The target was a minor capsid protein from Sporolactobacillus, or possibly one domain of it. Its binding site centred on a short, nonpolar helix near the N-terminus, together with the flanking proline-rich loops and the neighbouring strands.

Target sequence: MLIQPIPPILLPNMVQYVAYTGSERYDDTWDDTNPVTIVHVRVDDSSQIKFSNKAETTDFTSMLYIDTKTSNEVISGVERDLSIVPKQKDHIVFNDLTYQIDKVIVLQTDRGVHHYECQLNRV

The binder was a nanobody of 121 residues, with this starting sequence: EVQLVESGGGLVQPGGSLRLSCAASGRTDGIKYLGWFRQAPGKGRELVASIERRDGETYYPDSVEGRFTISRDNAKRMVYLQMNSLRAEDTAVYYCAAAARTPSGQSELYWGQGTQVTVSS

A model of the two together, with the target as the first chain:
Amino acid sequence: MLIQPIPPILLPNMVQYVAYTGSERYDDTWDDTNPVTIVHVRVDDSSQIKFSNKAETTDFTSMLYIDTKTSNEVISGVERDLSIVPKQKDHIVFNDLTYQIDKVIVLQTDRGVHHYECQLNRV
Amino acid sequence: EVQLVESGGGLVQPGGSLRLSCAASGRTDGIKYLGWFRQAPGKGRELVASIERRDGETYYPDSVEGRFTISRDNAKRMVYLQMNSLRAEDTAVYYCAAAARTPSGQSELYWGQGTQVTVSS
Repeated sequence: MLIQPIPPILLPNMVQYVAYTGSERYDDTWDDTNPVTIVHVRVDDSSQIKFSNKAETTDFTSMLYIDTKTSNEVISGVERDLSIVPKQKDHIVFNDLTYQIDKVIVLQTDRGVHHYECQLNRV
Repeated sequence: EVQLVESGGGLVQPGGSLRLSCAASGRTDGIKYLGWFRQAPGKGRELVASIERRDGETYYPDSVEGRFTISRDNAKRMVYLQMNSLRAEDTAVYYCAAAARTPSGQSELYWGQGTQVTVSS
């Protein structure tokens, strides 16, 4: 049983990734000045996930798929291997809307992490 | 907008061959990837072949590698799936798909209507 990387035709989206930088006295902070573009990812809205119907997904849960081999970072206009490990509280910007990662599911094989499934909610 | 129309589905015996065709029309300049997906009754839609439009790099899952071949003719805006050594588990509705870049830089997936392939003795 060989588990291949997710092929690019299944990962049509790009997002900006904004890292959570901690909590100052009264407020959480994010590195808004250094967003990282990640290409070859997939964002499914709630109607495309496990409920296929729209009514029960009105909590705006979306799923972000990031593949450790197929998804790349764009830094200074150049694609580079993914180095980001998605974490709870980090922000995702997709189609000009900002989301927070509320949960990260790590799909591992005996060869390491295959891909991440990040549950998103609107900020 | 991209429109996709499949043809070539049908009934075939195990071990047989079938060739599916897909014609793309509309705003095809932005297409980066073309592919074939299938959906068996009661199952989700799965990718069985894809091809990068410009350089021809292909992908196949293990279940069909060596038996299925995707190809394209960019001038005719066609993509093909040659299916050889067909098995009963290949029975499904087959869909042509295209990933095309939008002005925002995202890609959208476009789907054909599907063509039935049935492998039965």

All structures and outcomes reported here were computed from a structural model, and although plausible, none was verified by measurement.

In the starting complex, binder residues Tyr33, Phe37, Leu47, Ser50 and Leu109 gathered around the target helix of Pro8, Ile9 and Leu10. Binder Tyr59 lay against Gln4 and Pro7 in the target loop before the helix. Beyond the helix, Gln106 and Ser107 in the binder's third complementarity-determining region (CDR3) formed hydrogen bonds with the target segment from Pro12 to Met14. Each mutant of the binder was built on and compared with the best design so far, called the template.

The first mutant carried alanine in place of Gly35, phenylalanine in place of Tyr59 and asparagine in place of Gly105, and was predicted to impair binding severely. In the template, the two glycines had only grazed target Ile9 and Met14, respectively, while Tyr59 rested on target Gln4 and Pro7. The mutant could not be placed reliably on the target. Added bulk at either glycine or loss of the tyrosine hydroxyl might have been responsible.

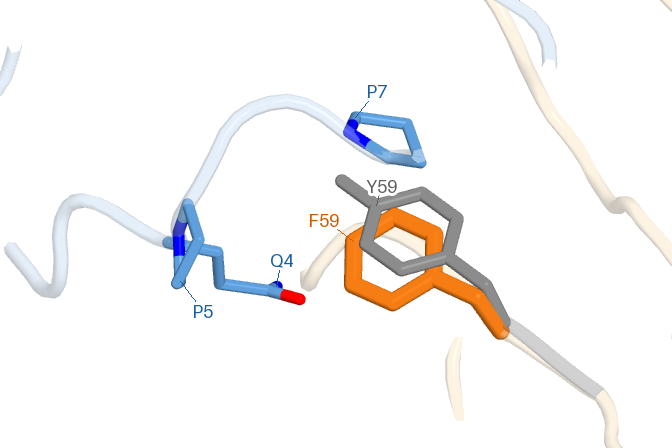
Phenylalanine in place of Tyr59, laid onto the template's pose near target Gln4, Pro5 and Pro7, with the old side chain gray, the new one orange and target residues blue. These views use one predicted model apiece and draw its polar contacts as dashes; the text goes by what most predictions agree on, which may be fewer bonds.

Tyrosine in place of Leu34, in CDR1, left predicted binding about the same. Both residues made only marginal contact with target Ile9, so the larger ring apparently added nothing to the interface. The substitution was not kept.

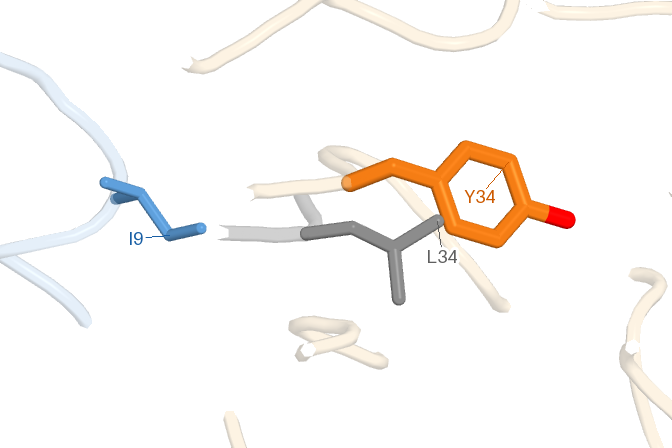
Tyrosine in place of Leu34, with target Ile9.

Serine in place of Tyr59, in CDR2, was predicted to destabilize the complex greatly, and no dependable binding arrangement emerged. An aromatic ring offers a broad face that stacks well against proline. Serine was probably too short and polar to cover target Pro7 and Gln4 as the tyrosine had.

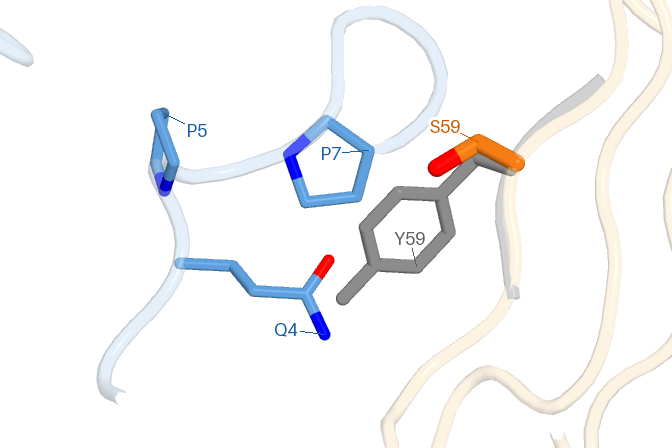
Serine in place of Tyr59, laid onto the template's pose near target Gln4, Pro5 and Pro7.

With threonine in place of Ser107, the predicted stability of the complex hardly changed. Threonine, which also bears a hydroxyl, preserved the packing on target Pro12 and the hydrogen bonds to its backbone from both main chain and side chain. A new contact between binder Asp62 and target Met1 brought no evident benefit, and the template was retained.

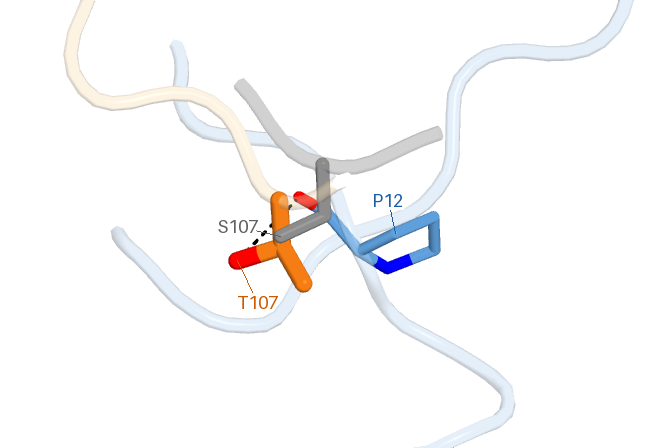
Threonine in place of Ser107, with target Pro12.

Tryptophan in place of Ala97, at the base of CDR3, was predicted to impair binding sharply. The alanine had been just within reach of target Ile9, but the mutant had no well-defined position on the target. The large indole may have crowded the target helix or the binder side chains around it.

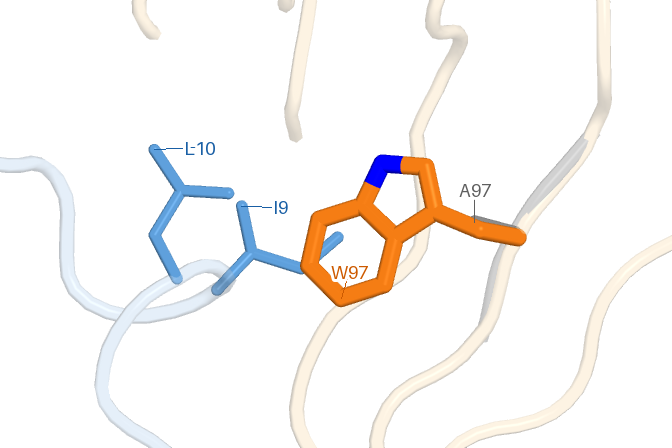
Tryptophan in place of Ala97, laid onto the template's pose near target Ile9 and Leu10.

The mutant with lysine in place of Tyr33, in CDR1, was predicted to destabilize the complex markedly. The tyrosine had lain against target Pro8 and Ile9, and with lysine the binding mode became uncertain. A flexible, charged side chain was probably a poor replacement for a flat ring on this nonpolar surface, where neither residue could balance the charge.

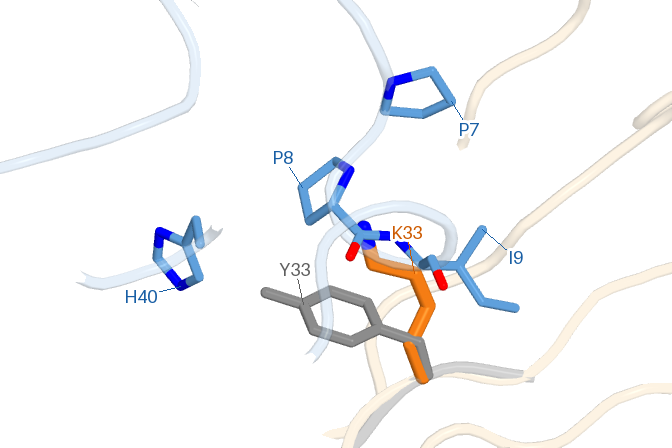
Lysine in place of Tyr33, laid onto the template's pose near target Pro7, Pro8, Ile9 and His40.

Histidine in place of Tyr59, leucine in place of Ser104 and aspartate in place of Ser107 were together predicted to impair binding greatly. No trustworthy complex was obtained. Histidine offered a smaller, more polar ring to target Pro7, and aspartate may have put a negative charge beside the carbonyl of target Pro12, to which serine had donated a hydrogen bond. Ser104 had only brushed target Met14, but none of the three substitutions could be singled out or excluded.

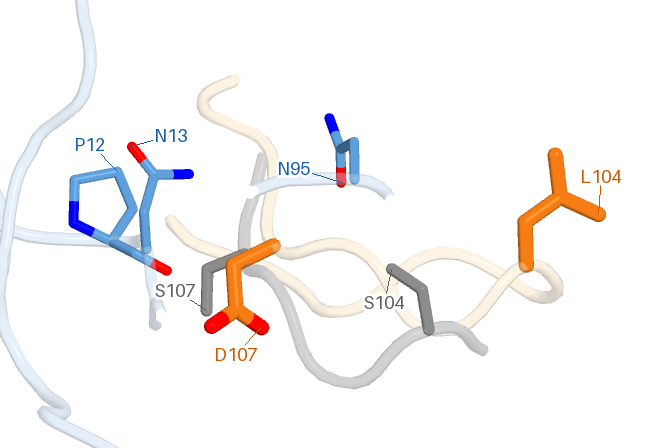
Aspartate in place of Ser107 and leucine in place of Ser104, laid onto the template's pose near target Pro12, Asn13 and Asn95.

Leucine in place of Lys32, leucine in place of Arg101 and isoleucine in place of Pro103 had no appreciable effect on predicted binding. These CDR1 and CDR3 positions made no consistent contact with the target before or after, so the added nonpolar surface presumably found no partner. None was carried forward.

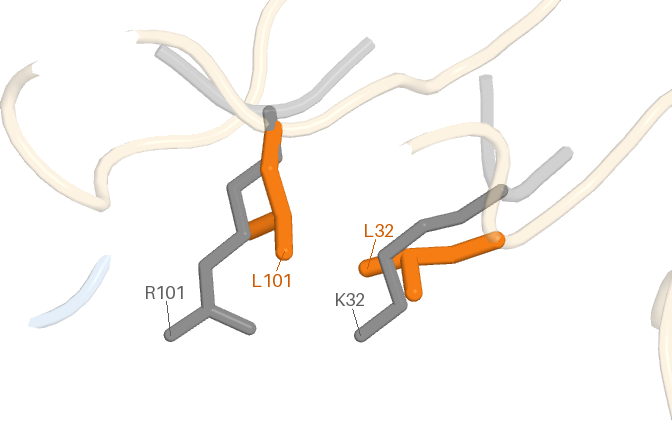
Leucine in place of Lys32 and of Arg101, with no target residue close enough to be drawn.

A mutant combining phenylalanine in place of Tyr33, tyrosine in place of Ser104 and alanine in place of Ser107 was predicted to destabilize the complex severely. Its contacts could not be assigned with confidence. It removed the hydroxyl from the ring beside target Pro8 and Ile9, added bulk near target Met14, and removed the hydroxyl that bonded to target Pro12. Any of these changes, or their sum, could have accounted for the result.

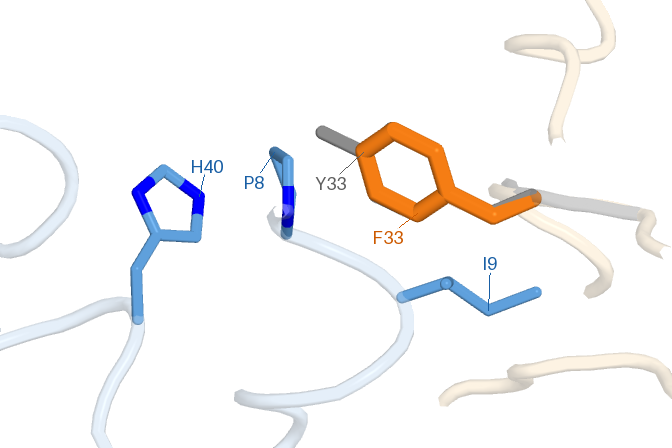
Phenylalanine in place of Tyr33, laid onto the template's pose near target Pro8, Ile9 and His40.

Leucine in place of Ser107 was predicted to improve binding, and this mutant became the template. The main-chain hydrogen bond and the packing with target Pro12 persisted. The side-chain hydrogen bond disappeared, as did the bond from binder Gln106 to the backbone of target Met14. Leucine probably more than compensated by covering the proline ring with a larger nonpolar surface than serine, threonine, alanine or aspartate could offer. The serine hydroxyl was thus dispensable, at least when leucine took its place.

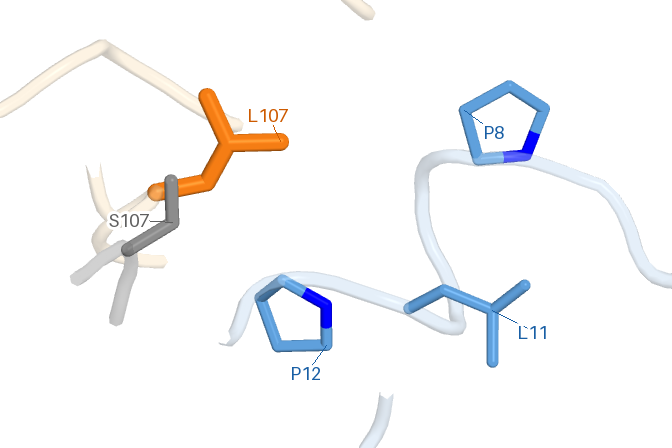
Leucine in place of Ser107, with target Pro8, Leu11 and Pro12.

Arginine in place of Gly105, in CDR3, was predicted neither to stabilize nor to destabilize the complex noticeably. The arginine settled against target Met14, which glycine had scarcely reached, but a hydrogen bond in the template between the backbone of binder Tyr60 and target Gln4 was lost. The gain and loss may have cancelled, and the template stayed as it was.

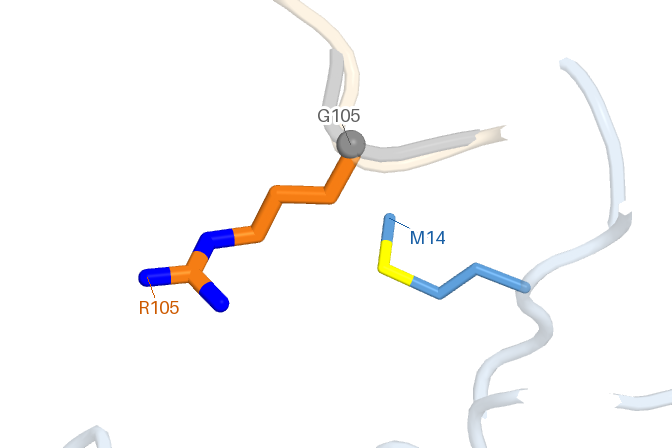
Arginine in place of Gly105, with target Met14.

Tyrosine in place of Leu109, late in CDR3, was predicted to stabilize the complex and was carried forward. In the template, the leucine had rested on target Pro12. Tyrosine kept that contact, extended to target Ile9 and formed a hydrogen bond with its backbone, while binder Gln106 regained its bond to the backbone of target Met14. A ring tipped with a hydroxyl seemed well suited to a patch where nonpolar side chains lay beside an accessible backbone group.

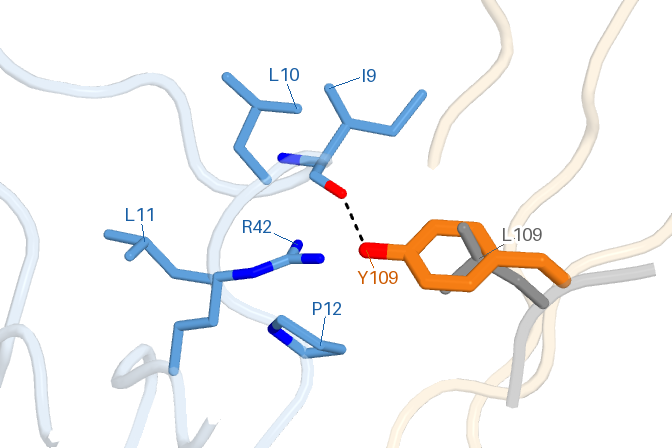
Tyrosine in place of Leu109, with target Ile9, Leu10, Leu11, Pro12 and Arg42.

Phenylalanine in place of Leu34, paired with arginine in place of Gly105, was predicted to improve binding, and both entered the template. Position 34 remained at the fringe of target Ile9. Where glycine had skimmed target Pro12 and Met14, arginine lay against target Val39, and binder Gln106 gained a hydrogen bond to target Asn95. The new contacts suggested a contribution from CDR3, but arginine alone had been neutral on the previous template. Its effect may have depended on Tyr109 or Phe34, or the phenylalanine may have helped in its own right.

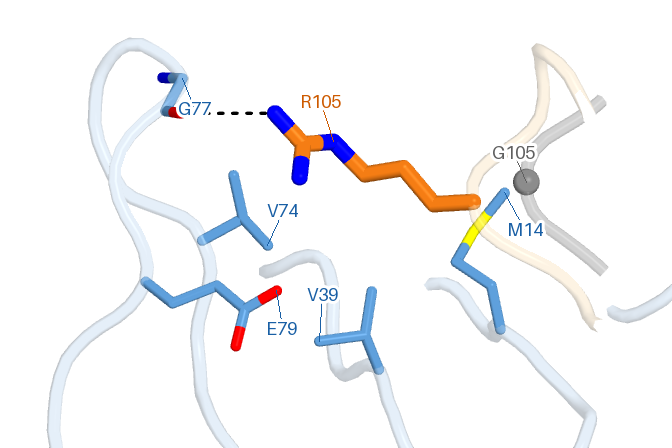
Arginine in place of Gly105, with target Met14, Val39, Val74, Gly77 and Glu79.

Serine in place of Gly30, in CDR1, made little difference to predicted binding. Neither residue engaged the target in a lasting way, and the mutant was set aside.

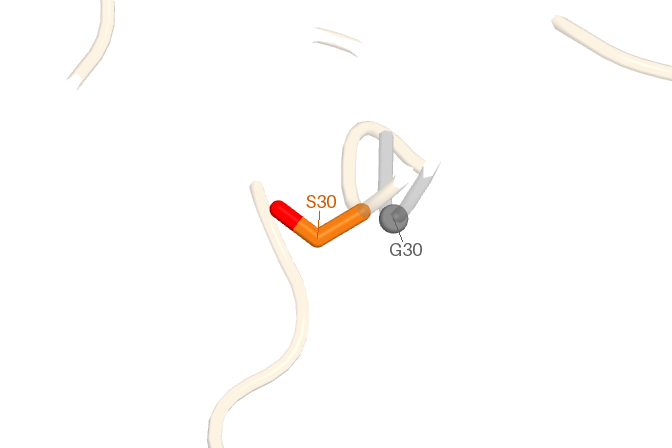
Serine in place of Gly30, with no target residue close enough to be drawn.

Isoleucine in place of Gln106 was predicted to impair binding drastically, leaving no reliable model of the complex. The glutamine had fitted against target Asn13 and Met14, and had formed hydrogen bonds with target Asn13, Asn95 and the backbone of Met14. An amide can both donate and accept such bonds, whereas the isoleucine side chain can do neither, so loss of this polar network was the likely cause.

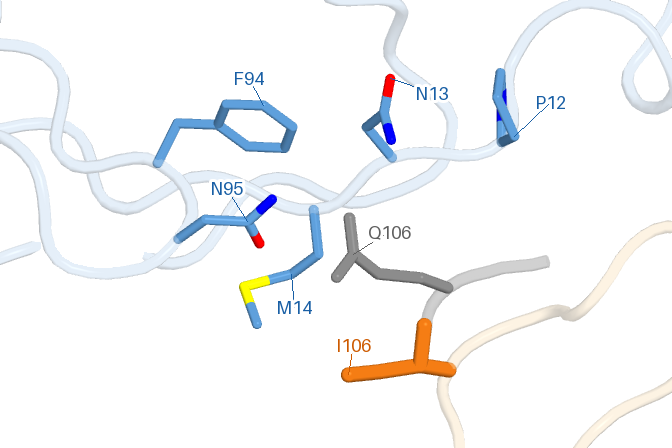
Isoleucine in place of Gln106, laid onto the template's pose near target Pro12, Asn13, Met14, Phe94 and Asn95.

Serine in place of Gly30, lysine in place of Glu52 and proline in place of Arg101 were jointly predicted to stabilize the complex, and all three were kept. The contacts did not explain this, since none of the positions touched the target consistently in either design. Ser30 alone had been neutral, which pointed to the other two substitutions or to the combination. Proline may have stiffened CDR3, or the charge reversal in CDR2 may have acted at a distance.

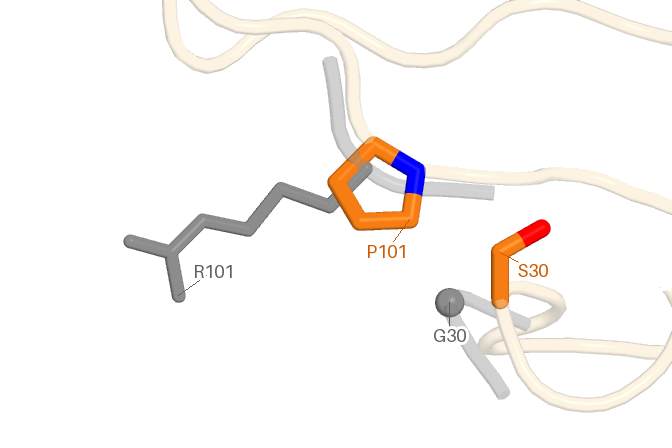
Proline in place of Arg101 and serine in place of Gly30, with no target residue close enough to be drawn.

This mutant was the best design overall and was predicted to bind far better than the starting nanobody. It differed from the start by Ser30, Phe34, Lys52, Pro101, Arg105, Leu107 and Tyr109.

Final sequence: EVQLVESGGGLVQPGGSLRLSCAASGRTDSIKYFGWFRQAPGKGRELVASIKRRDGETYYPDSVEGRFTISRDNAKRMVYLQMNSLRAEDTAVYYCAAAAPTPSRQLEYYWGQGTQVTVSS

Its interface was modelled with confidence. The target helix remained enclosed, and the backbone of binder Tyr60 formed a hydrogen bond with target Gln4. Binder Arg105 stretched across target Met14, Val39 and Val74 to form a hydrogen bond with the backbone of target Gly77.

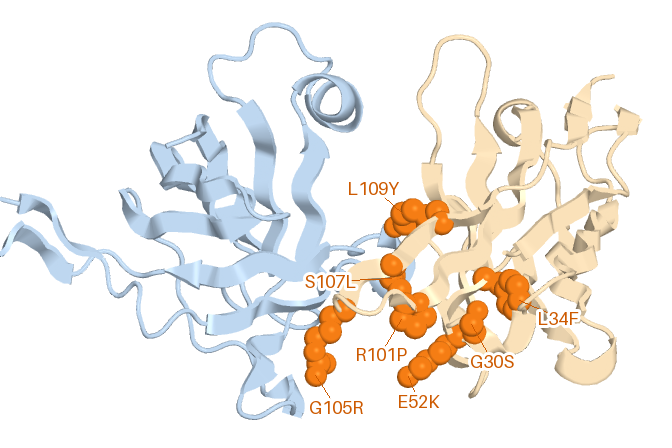
The whole final complex, with the target pale blue, the binder pale orange and the side chains that differ from the start as orange spheres.

Taken together, the predictions favored a binder that covered the target from Pro7 to Pro12 with aromatic and aliphatic side chains and met the adjoining asparagines with a polar one. On the binder, this meant tyrosines at 33 and 59 against the target's prolines, supported by Phe37, Leu47 and Ser50, which were never varied. In CDR3 they favored glutamine at 106 for its hydrogen bonds, leucine at 107 over target Pro12 with the main-chain bond intact, and tyrosine at 109 to combine packing with a bond to the backbone of target Ile9. Arginine at 105 widened the interface, although its benefit was not isolated, nor was that of the substitutions away from the contact surface. The predictions disfavored a small polar residue at 59, a positive charge at 33, a bulky ring at 97 and a branched nonpolar residue at 106. Phenylalanine at 33 or 59, histidine at 59, and aspartate or alanine at 107 also warranted caution, but appeared only in combinations where their individual effects were unknown.